Tuning an antibody against a Bacteroidales head-tail connector protein

The starting design is an antibody Fv that sits across helices and loops of its target, a head-tail connector protein from Bacteroidales. VH makes most of the contacts.

Target sequence: MAAYTNLGQFQKHLEIDYLETGDEAYLQLLLDASESRIEKEINQPFTEFVDADGKLDPSLVAAILIFGGTLYANREAVAYADVKPVPFTLKFLIQPYIKYT

Starting design: VH: EVQLLESGGGVVQPGGSLRLSCAASGFTVRRRFMNWVRQAPGRGLEWVSAITPFNGETYYADSVKGRFTISRDNSKNTLYLQMNSLRAEDTAVYYCAKESPLPGRRGFAWRIVYWGQGTLVTVSS VL: DIVMTQSPLSLPVTPGEPASISCRSSQSLLSSSGYNFLDWYLQKPGQSPQLLIYLASNRFSGVPDRFSGSGSGTDFTLKISRVEAEDVGVYYCMQSLQYPDTFGQGTRLEIK

The two are predicted to dock like this:
Amino acid sequence: MAAYTNLGQFQKHLEIDYLETGDEAYLQLLLDASESRIEKEINQPFTEFVDADGKLDPSLVAAILIFGGTLYANREAVAYADVKPVPFTLKFLIQPYIKYT
Amino acid sequence: EVQLLESGGGVVQPGGSLRLSCAASGFTVRRRFMNWVRQAPGRGLEWVSAITPFNGETYYADSVKGRFTISRDNSKNTLYLQMNSLRAEDTAVYYCAKESPLPGRRGFAWRIVYWGQGTLVTVSS
Amino acid sequence: DIVMTQSPLSLPVTPGEPASISCRSSQSLLSSSGYNFLDWYLQKPGQSPQLLIYLASNRFSGVPDRFSGSGSGTDFTLKISRVEAEDVGVYYCMQSLQYPDTFGQGTRLEIK
Repeated sequence: MAAYTNLGQFQKHLEIDYLETGDEAYLQLLLDASESRIEKEINQPFTEFVDADGKLDPSLVAAILIFGGTLYANREAVAYADVKPVPFTLKFLIQPYIKYT
Repeated sequence: EVQLLESGGGVVQPGGSLRLSCAASGFTVRRRFMNWVRQAPGRGLEWVSAITPFNGETYYADSVKGRFTISRDNSKNTLYLQMNSLRAEDTAVYYCAKESPLPGRRGFAWRIVYWGQGTLVTVSS
Repeated sequence: DIVMTQSPLSLPVTPGEPASISCRSSQSLLSSSGYNFLDWYLQKPGQSPQLLIYLASNRFSGVPDRFSGSGSGTDFTLKISRVEAEDVGVYYCMQSLQYPDTFGQGTRLEIK
């Protein structure tokens, strides 16, 4: 289950006013995959970027929602974070958070 | 409840044009893979065209490329098939079909699930 | 284009007996993620097609458990364990691994 984003945020991002039966499970999979992938891309835990209320930095939330959205329109939406690369254009958004080794 | 209602079929001469419509309710057309599939009288099913969610990439069967155009009007929640340069072999019932994401073993895949009742196009001289 | 070949094209069956329909593709339908992009549809007389089996072996919601799908790669089978009168119609396999999507020719199941 996605720890830092929720279906309400994702629905709003996707501009979905109405969920059909089964949509919730699909959207949750996409969010879980996106959170996992973005966290791996920055090479450090999201806990480094949460505020006192436990809310993740808004730029990372935006990155999660945007990447999750790009996964939505794949005909085979087997959204496994390890097999889906982050698009180059999205990497600009997460660049400031990346821990280089 | 998902509903798909095709319209715009009729009789047309070879070389003519028709625009088919598929009025959708119970879901948002822009957020789904949408398809046209046709069936000539007494024949099997033939996939014709598809449009992808959001960015609207389009795909066509070779038999219709350059003559047919799939599109949608998001304000009317309606899918269209513009058919130009019609031929006798285009005579068929045309179905509008909606994909839904269905669960597999370790994820989801978009599958054609819901079909309209179809609209008949007859191309005859 | 991927060619889908069904057999038999006509299948008369006595009610209560099993039925089996074969579908072969001209190339493998197995994706890199391990799914076979092969679906089965039934078109009952006077009706639109309806989904029975998706991704080779998954029964769609509301489809009776007497229907089952199997196979991988290029060879697929739809089985009906005990045919009922309501199962009459034309059965199609369809691939959607790559555009253009393509159907088999159809198998007409009839009660004899």

Every structure and effect on binding here comes from computation, not experiment. Numbering is sequential along each chain. Antibody residues are marked VH or VL, and unmarked residues are the target's.

VH Arg30, VH Arg32 and VH Lys98 meet an acidic stretch containing Glu15, Glu20 and Asp23, while VH Glu99 and VL Asp101 pair with Arg75. From CDR-H3, VH Phe108 and VH Trp110 rest against Tyr26 and nearby residues.

Step 1 is VH Pro101Val + VL Tyr35Phe. The proline lies against Tyr26, and the VL tyrosine has no lasting contact. The predicted affinity exceeds that of the start, so both substitutions carry forward. Valine stays on Tyr26, phenylalanine meets Ala77, and VH Ser100 gains a hydrogen bond to Glu20 as CDR-H3 rearranges its backbone bonds to the target. A freer loop or a more hydrophobic ring could be responsible.

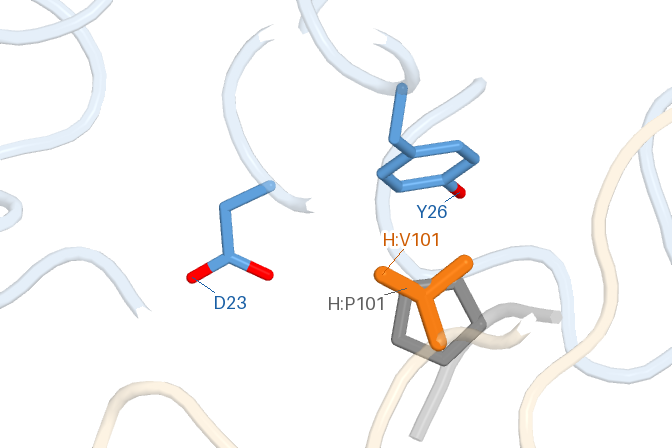
VH Pro101Val beside Asp23 and Tyr26, with the old side chain gray, the new one orange and target residues blue. Only one of the repeated predictions is pictured each time, with dashes for its possible hydrogen bonds; the text follows the consensus of the predictions, so the two can differ.

Step 2 is VH Arg32Phe + VL Ser31Lys. The arginine forms salt bridges with Glu20 and Asp23 and bonds to the Tyr18 backbone; the serine grazes Glu76. I'd call the pair a heavy loser for predicted binding. Phenylalanine only brushes Glu20, while lysine pairs with Glu76. Leaving the acidic patch without its arginine probably costs far more than that new bridge returns.

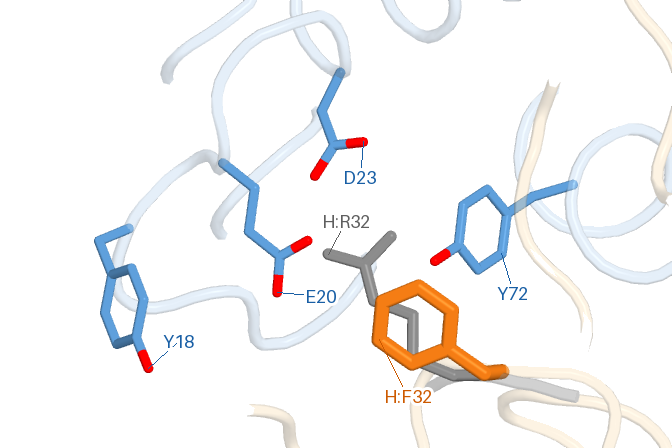
VH Arg32Phe with Tyr18, Glu20, Asp23 and Tyr72.

Step 3 tries VH Phe33Ile + VL Ser32Phe. The original ring covers Ala73 and Arg75, and the serine hydrogen-bonds to Glu76. According to the structural model, the pair decreases binding. Isoleucine keeps Arg75 but loses Ala73, and the new phenylalanine cannot supply serine's hydrogen bond. Either loss could matter.

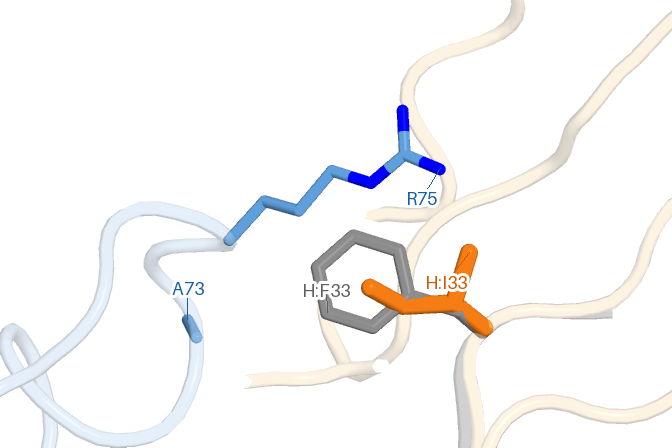
VH Phe33Ile with Ala73 and Arg75.

Step 4 is VH Arg31Thr. This CDR-H1 arginine bonds to the backbones of Leu14, Glu15 and Tyr72, forms a salt bridge with Glu15 and leans on Ile16. According to the prediction, the variant binds better than the best design so far, and it carries forward. Threonine keeps only the backbone bond to Tyr72, but VH Arg30 takes over at Leu14 and Glu15. The adjacent arginines may have been competing for one site.

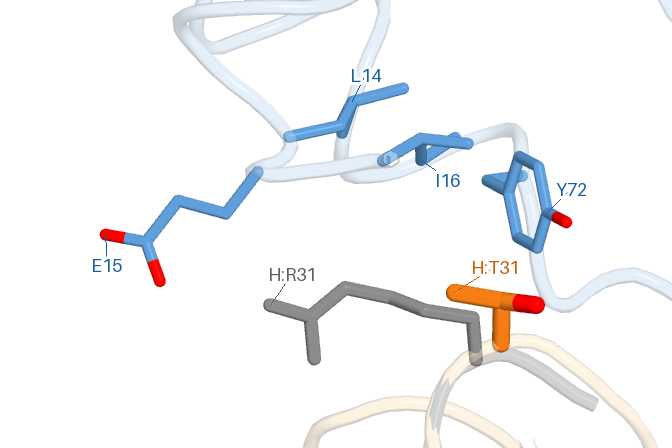
VH Arg31Thr with Leu14, Glu15, Ile16 and Tyr72.

Step 5, VL Phe37Tyr, alters a CDR-L1 ring resting on Arg75 and Glu76. It likely leaves complex formation about unaffected and, like any tie, is not kept. Tyrosine trades that packing for a hydrogen bond to the Ala77 backbone, apparently an even exchange.

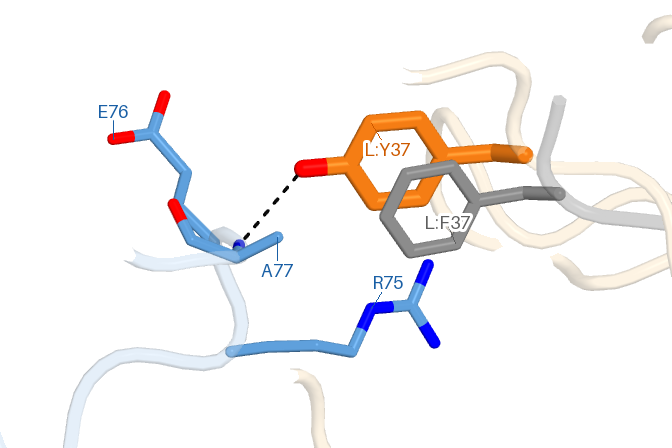
VL Phe37Tyr with Arg75, Glu76 and Ala77.

Step 6, VH Arg106Gly, removes a CDR-H3 side chain where the loop skims Val78 and Ala79. The computed affinity roughly equals that of the best design so far. Glycine bonds to Tyr80 backbone to backbone, which suggests that this position needs no side chain.

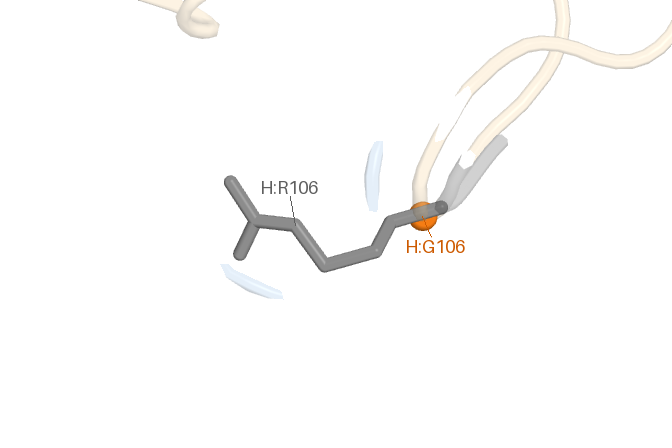
VH Arg106Gly, with no target residue close enough to draw.

Step 7 is VH Phe108Tyr. The phenylalanine lies on the helix bearing Ala25, Tyr26 and Leu29. I'd call the substitution neutral for predicted binding. Tyrosine covers the same residues, while its backbone bond shifts from Val78 to Ala77. The shared ring seems to do the work.

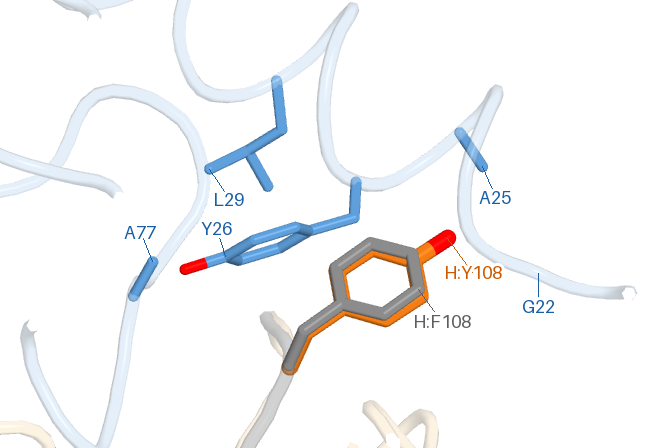
VH Phe108Tyr with Gly22, Ala25, Tyr26, Leu29 and Ala77.

Step 8 combines VL Phe37Tyr + VL Phe60Tyr. The first ring sits on Arg75 and Glu76; the second, in CDR-L2, has no regular partner. In the model, binding is essentially unchanged. VL Tyr37 again finds the Ala77 backbone, and VL Tyr60 engages nothing, consistent with step 5.

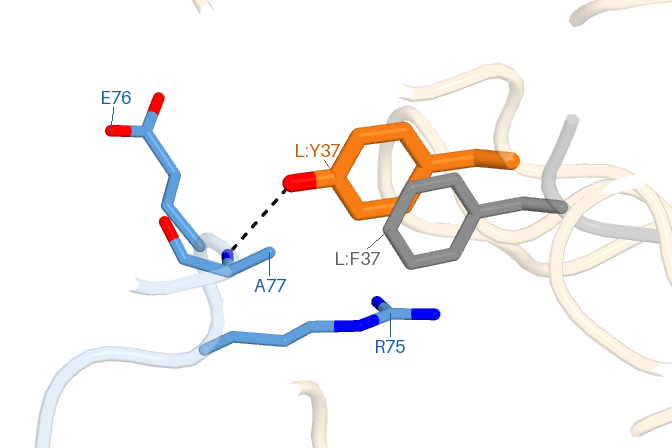
VL Phe37Tyr beside Arg75, Glu76 and Ala77.

Step 9 is VH Thr52Ala + VH Arg105Pro, in CDR-H2 and CDR-H3. Neither original residue stays in touch with the target. The variant is predicted to bind much like the best design so far. The replacements make no lasting contact either, which may explain the tolerance, although VH Trp110 loses its packing against Tyr26.

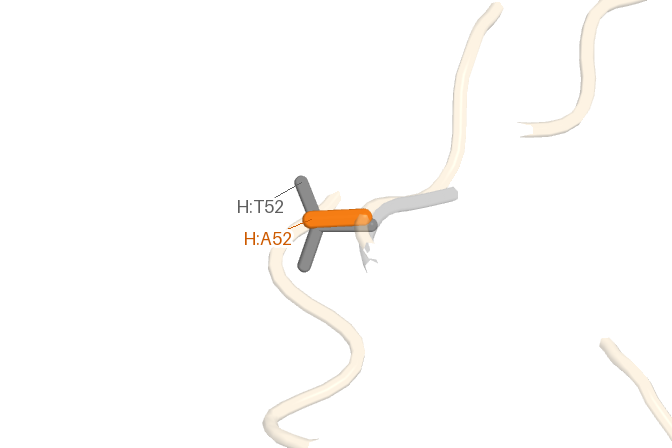
VH Thr52Ala, with no target residue near enough to show.

Step 10, VL Ser96Asp, changes a CDR-L3 serine that just reaches Arg75. It likely makes little difference to complex formation. Aspartate does form a salt bridge with Arg75, but that arginine already has acidic partners, so another may add little. VH Arg30 and VH Phe54 also lose contacts with Leu14.

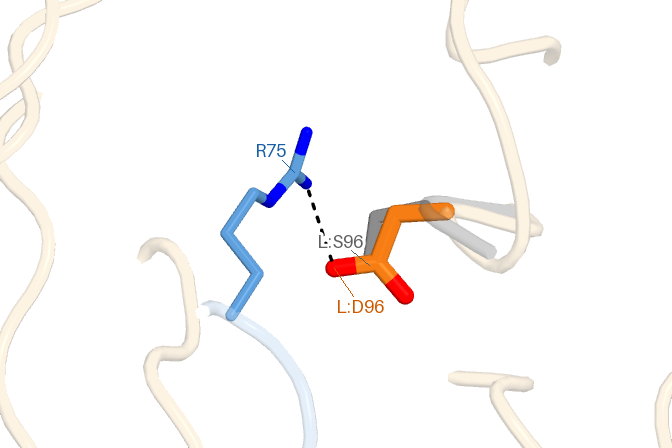
VL Ser96Asp with Arg75.

Step 11 joins VH Arg106Gly + VL Phe37Tyr, replacing the arginine near Val78 and Ala79 and the ring on Arg75 and Glu76. The expected affinity about matches that of the best design so far. Glycine makes only glancing contact, while tyrosine touches Glu76 and bonds to the Ala77 backbone. Individually neutral substitutions appear to stay neutral together here.

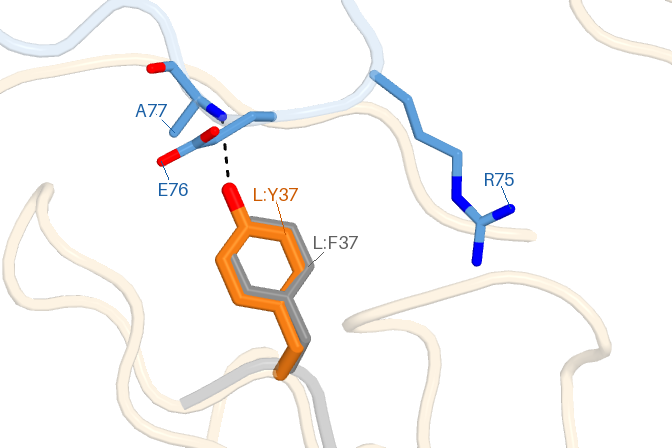
VL Phe37Tyr near Arg75, Glu76 and Ala77.

Step 12 is VH Val101Tyr + VL Asp101Ile. Valine sits against Tyr26, and aspartate pairs with Arg75. On the prediction, I'd call this a big loser for binding. Tyrosine spreads over Asp23, Tyr26 and Tyr72, but isoleucine engages nothing, VL Tyr99 slips off Arg75, and VH Ser100 loses Glu20. The missing salt bridge is a plausible cause, though crowding by the tyrosine could contribute.

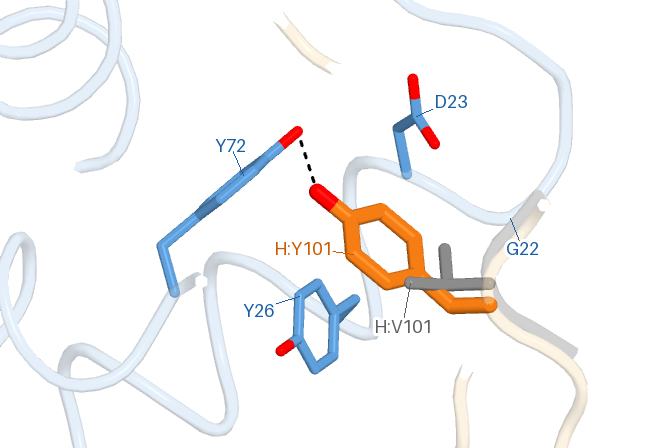
VH Val101Tyr with Gly22, Asp23, Tyr26 and Tyr72.

Step 13 pairs VH Arg106Gly + VL Phe60Tyr. The arginine brushes Val78 and Ala79, and the phenylalanine has no stable contact. Modelled binding stays about the same. Glycine skims the same target loop and tyrosine remains unengaged, so both positions look peripheral.

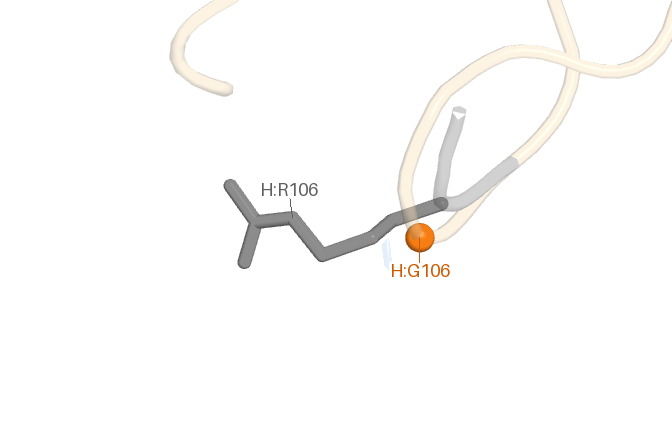
VH Arg106Gly, without any target residue in drawing range.

Step 14 is VH Thr31Arg + VH Ala109Leu. Threonine has its backbone bond to Tyr72, and alanine grazes Arg75. According to the prediction, this variant binds far worse than the best design so far. The restored arginine takes the Leu14 and Glu15 backbones from VH Arg30, and leucine merely brushes Ala77. Undoing step 4 probably explains part of the drop, and extra bulk between VH Phe108 and VH Trp110 may add to it.

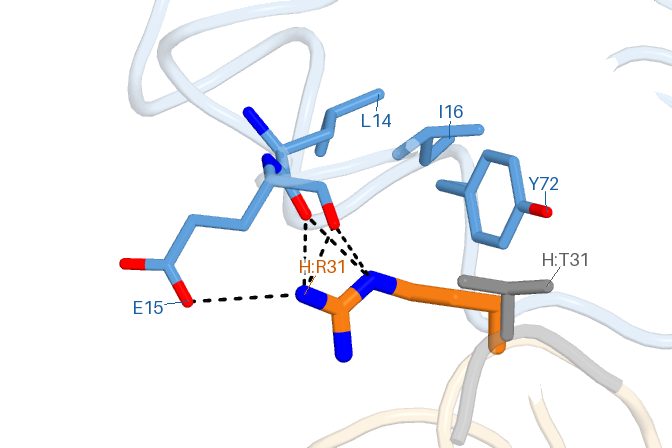
VH Thr31Arg with Leu14, Glu15, Ile16 and Tyr72.

Step 15, VH Phe27Tyr, modifies a CDR-H1 ring in light contact with Tyr18 and Glu20. It likely leaves complex formation much as it was. Tyrosine touches them just as lightly, and its hydroxyl seems to find no partner.

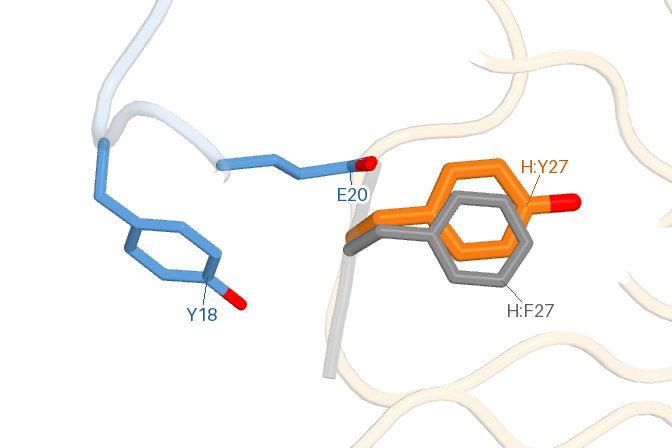
VH Phe27Tyr with Tyr18 and Glu20.

Step 16 is VH Phe33Tyr + VL Ser33Phe. The VH ring covers Ala73 and Arg75, and the serine skims Ala77 and Asp82. The predicted affinity is about level with that of the best design so far. Tyrosine keeps the packing and bonds to the Ala73 backbone, while the new phenylalanine meets Glu76, Val78 and Asp82. VH Phe54 loses Leu14, but the contacts don't clearly explain the tie.

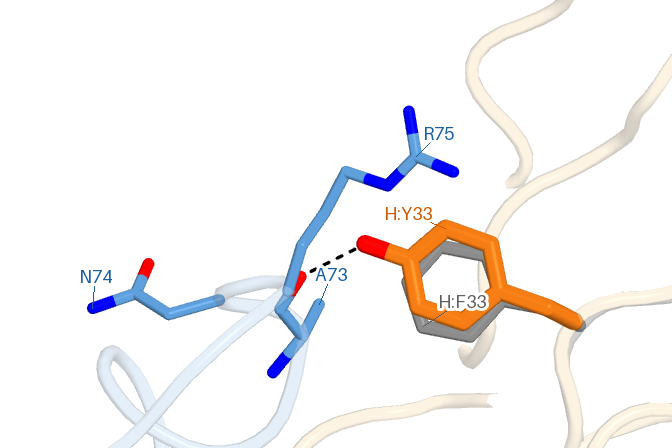
VH Phe33Tyr with Ala73, Asn74 and Arg75.

The best design overall comes from step 4 and carries VH Arg31Thr + VH Pro101Val + VL Tyr35Phe. It is predicted to bind far better than the start, with moderate confidence in the modelled interface.

Final design: VH: EVQLLESGGGVVQPGGSLRLSCAASGFTVRTRFMNWVRQAPGRGLEWVSAITPFNGETYYADSVKGRFTISRDNSKNTLYLQMNSLRAEDTAVYYCAKESVLPGRRGFAWRIVYWGQGTLVTVSS VL: DIVMTQSPLSLPVTPGEPASISCRSSQSLLSSSGFNFLDWYLQKPGQSPQLLIYLASNRFSGVPDRFSGSGSGTDFTLKISRVEAEDVGVYYCMQSLQYPDTFGQGTRLEIK

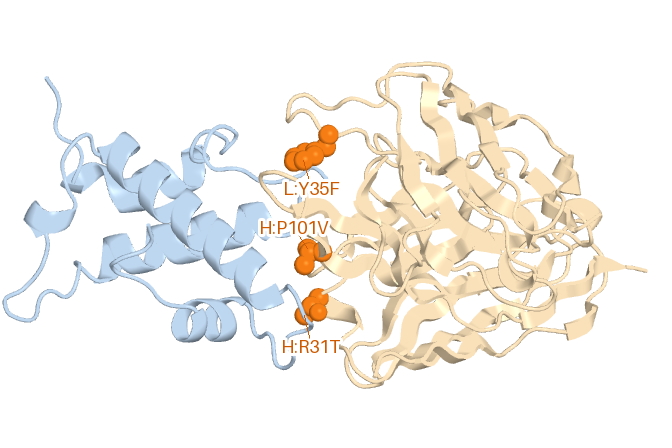
The final complex, with the target pale blue, the antibody pale orange and side chains that differ from the start as orange spheres.

For this target, the predictions favor matched charges: VH Arg30 at Glu15, VH Arg32 at Glu20 and Asp23, VH Lys98 at Glu20, and VH Glu99 and VL Asp101 at Arg75. Aromatic rings supply much of the packing, with VH Phe108 and VH Trp110 around Tyr26, VH Phe54 on Leu14, Ile16 and Tyr72, and VH Phe33 on Ala73 and Arg75. Tyrosine appears acceptable at VH 33, VH 108 and VL 37.

They also favor threonine over arginine at VH 31, the one gain traced to a single substitution, and valine at VH 101 together with phenylalanine at VL 35. The changes to avoid were all seen in pairs, so blame is tentative: hydrophobic replacements for VH Arg32, VL Asp101 or VL Ser32, loss of the ring at VH 33, and bulk at VH 101 or VH 109. Preserving the central charge pairs and rings does more for predicted binding than adding contacts around them.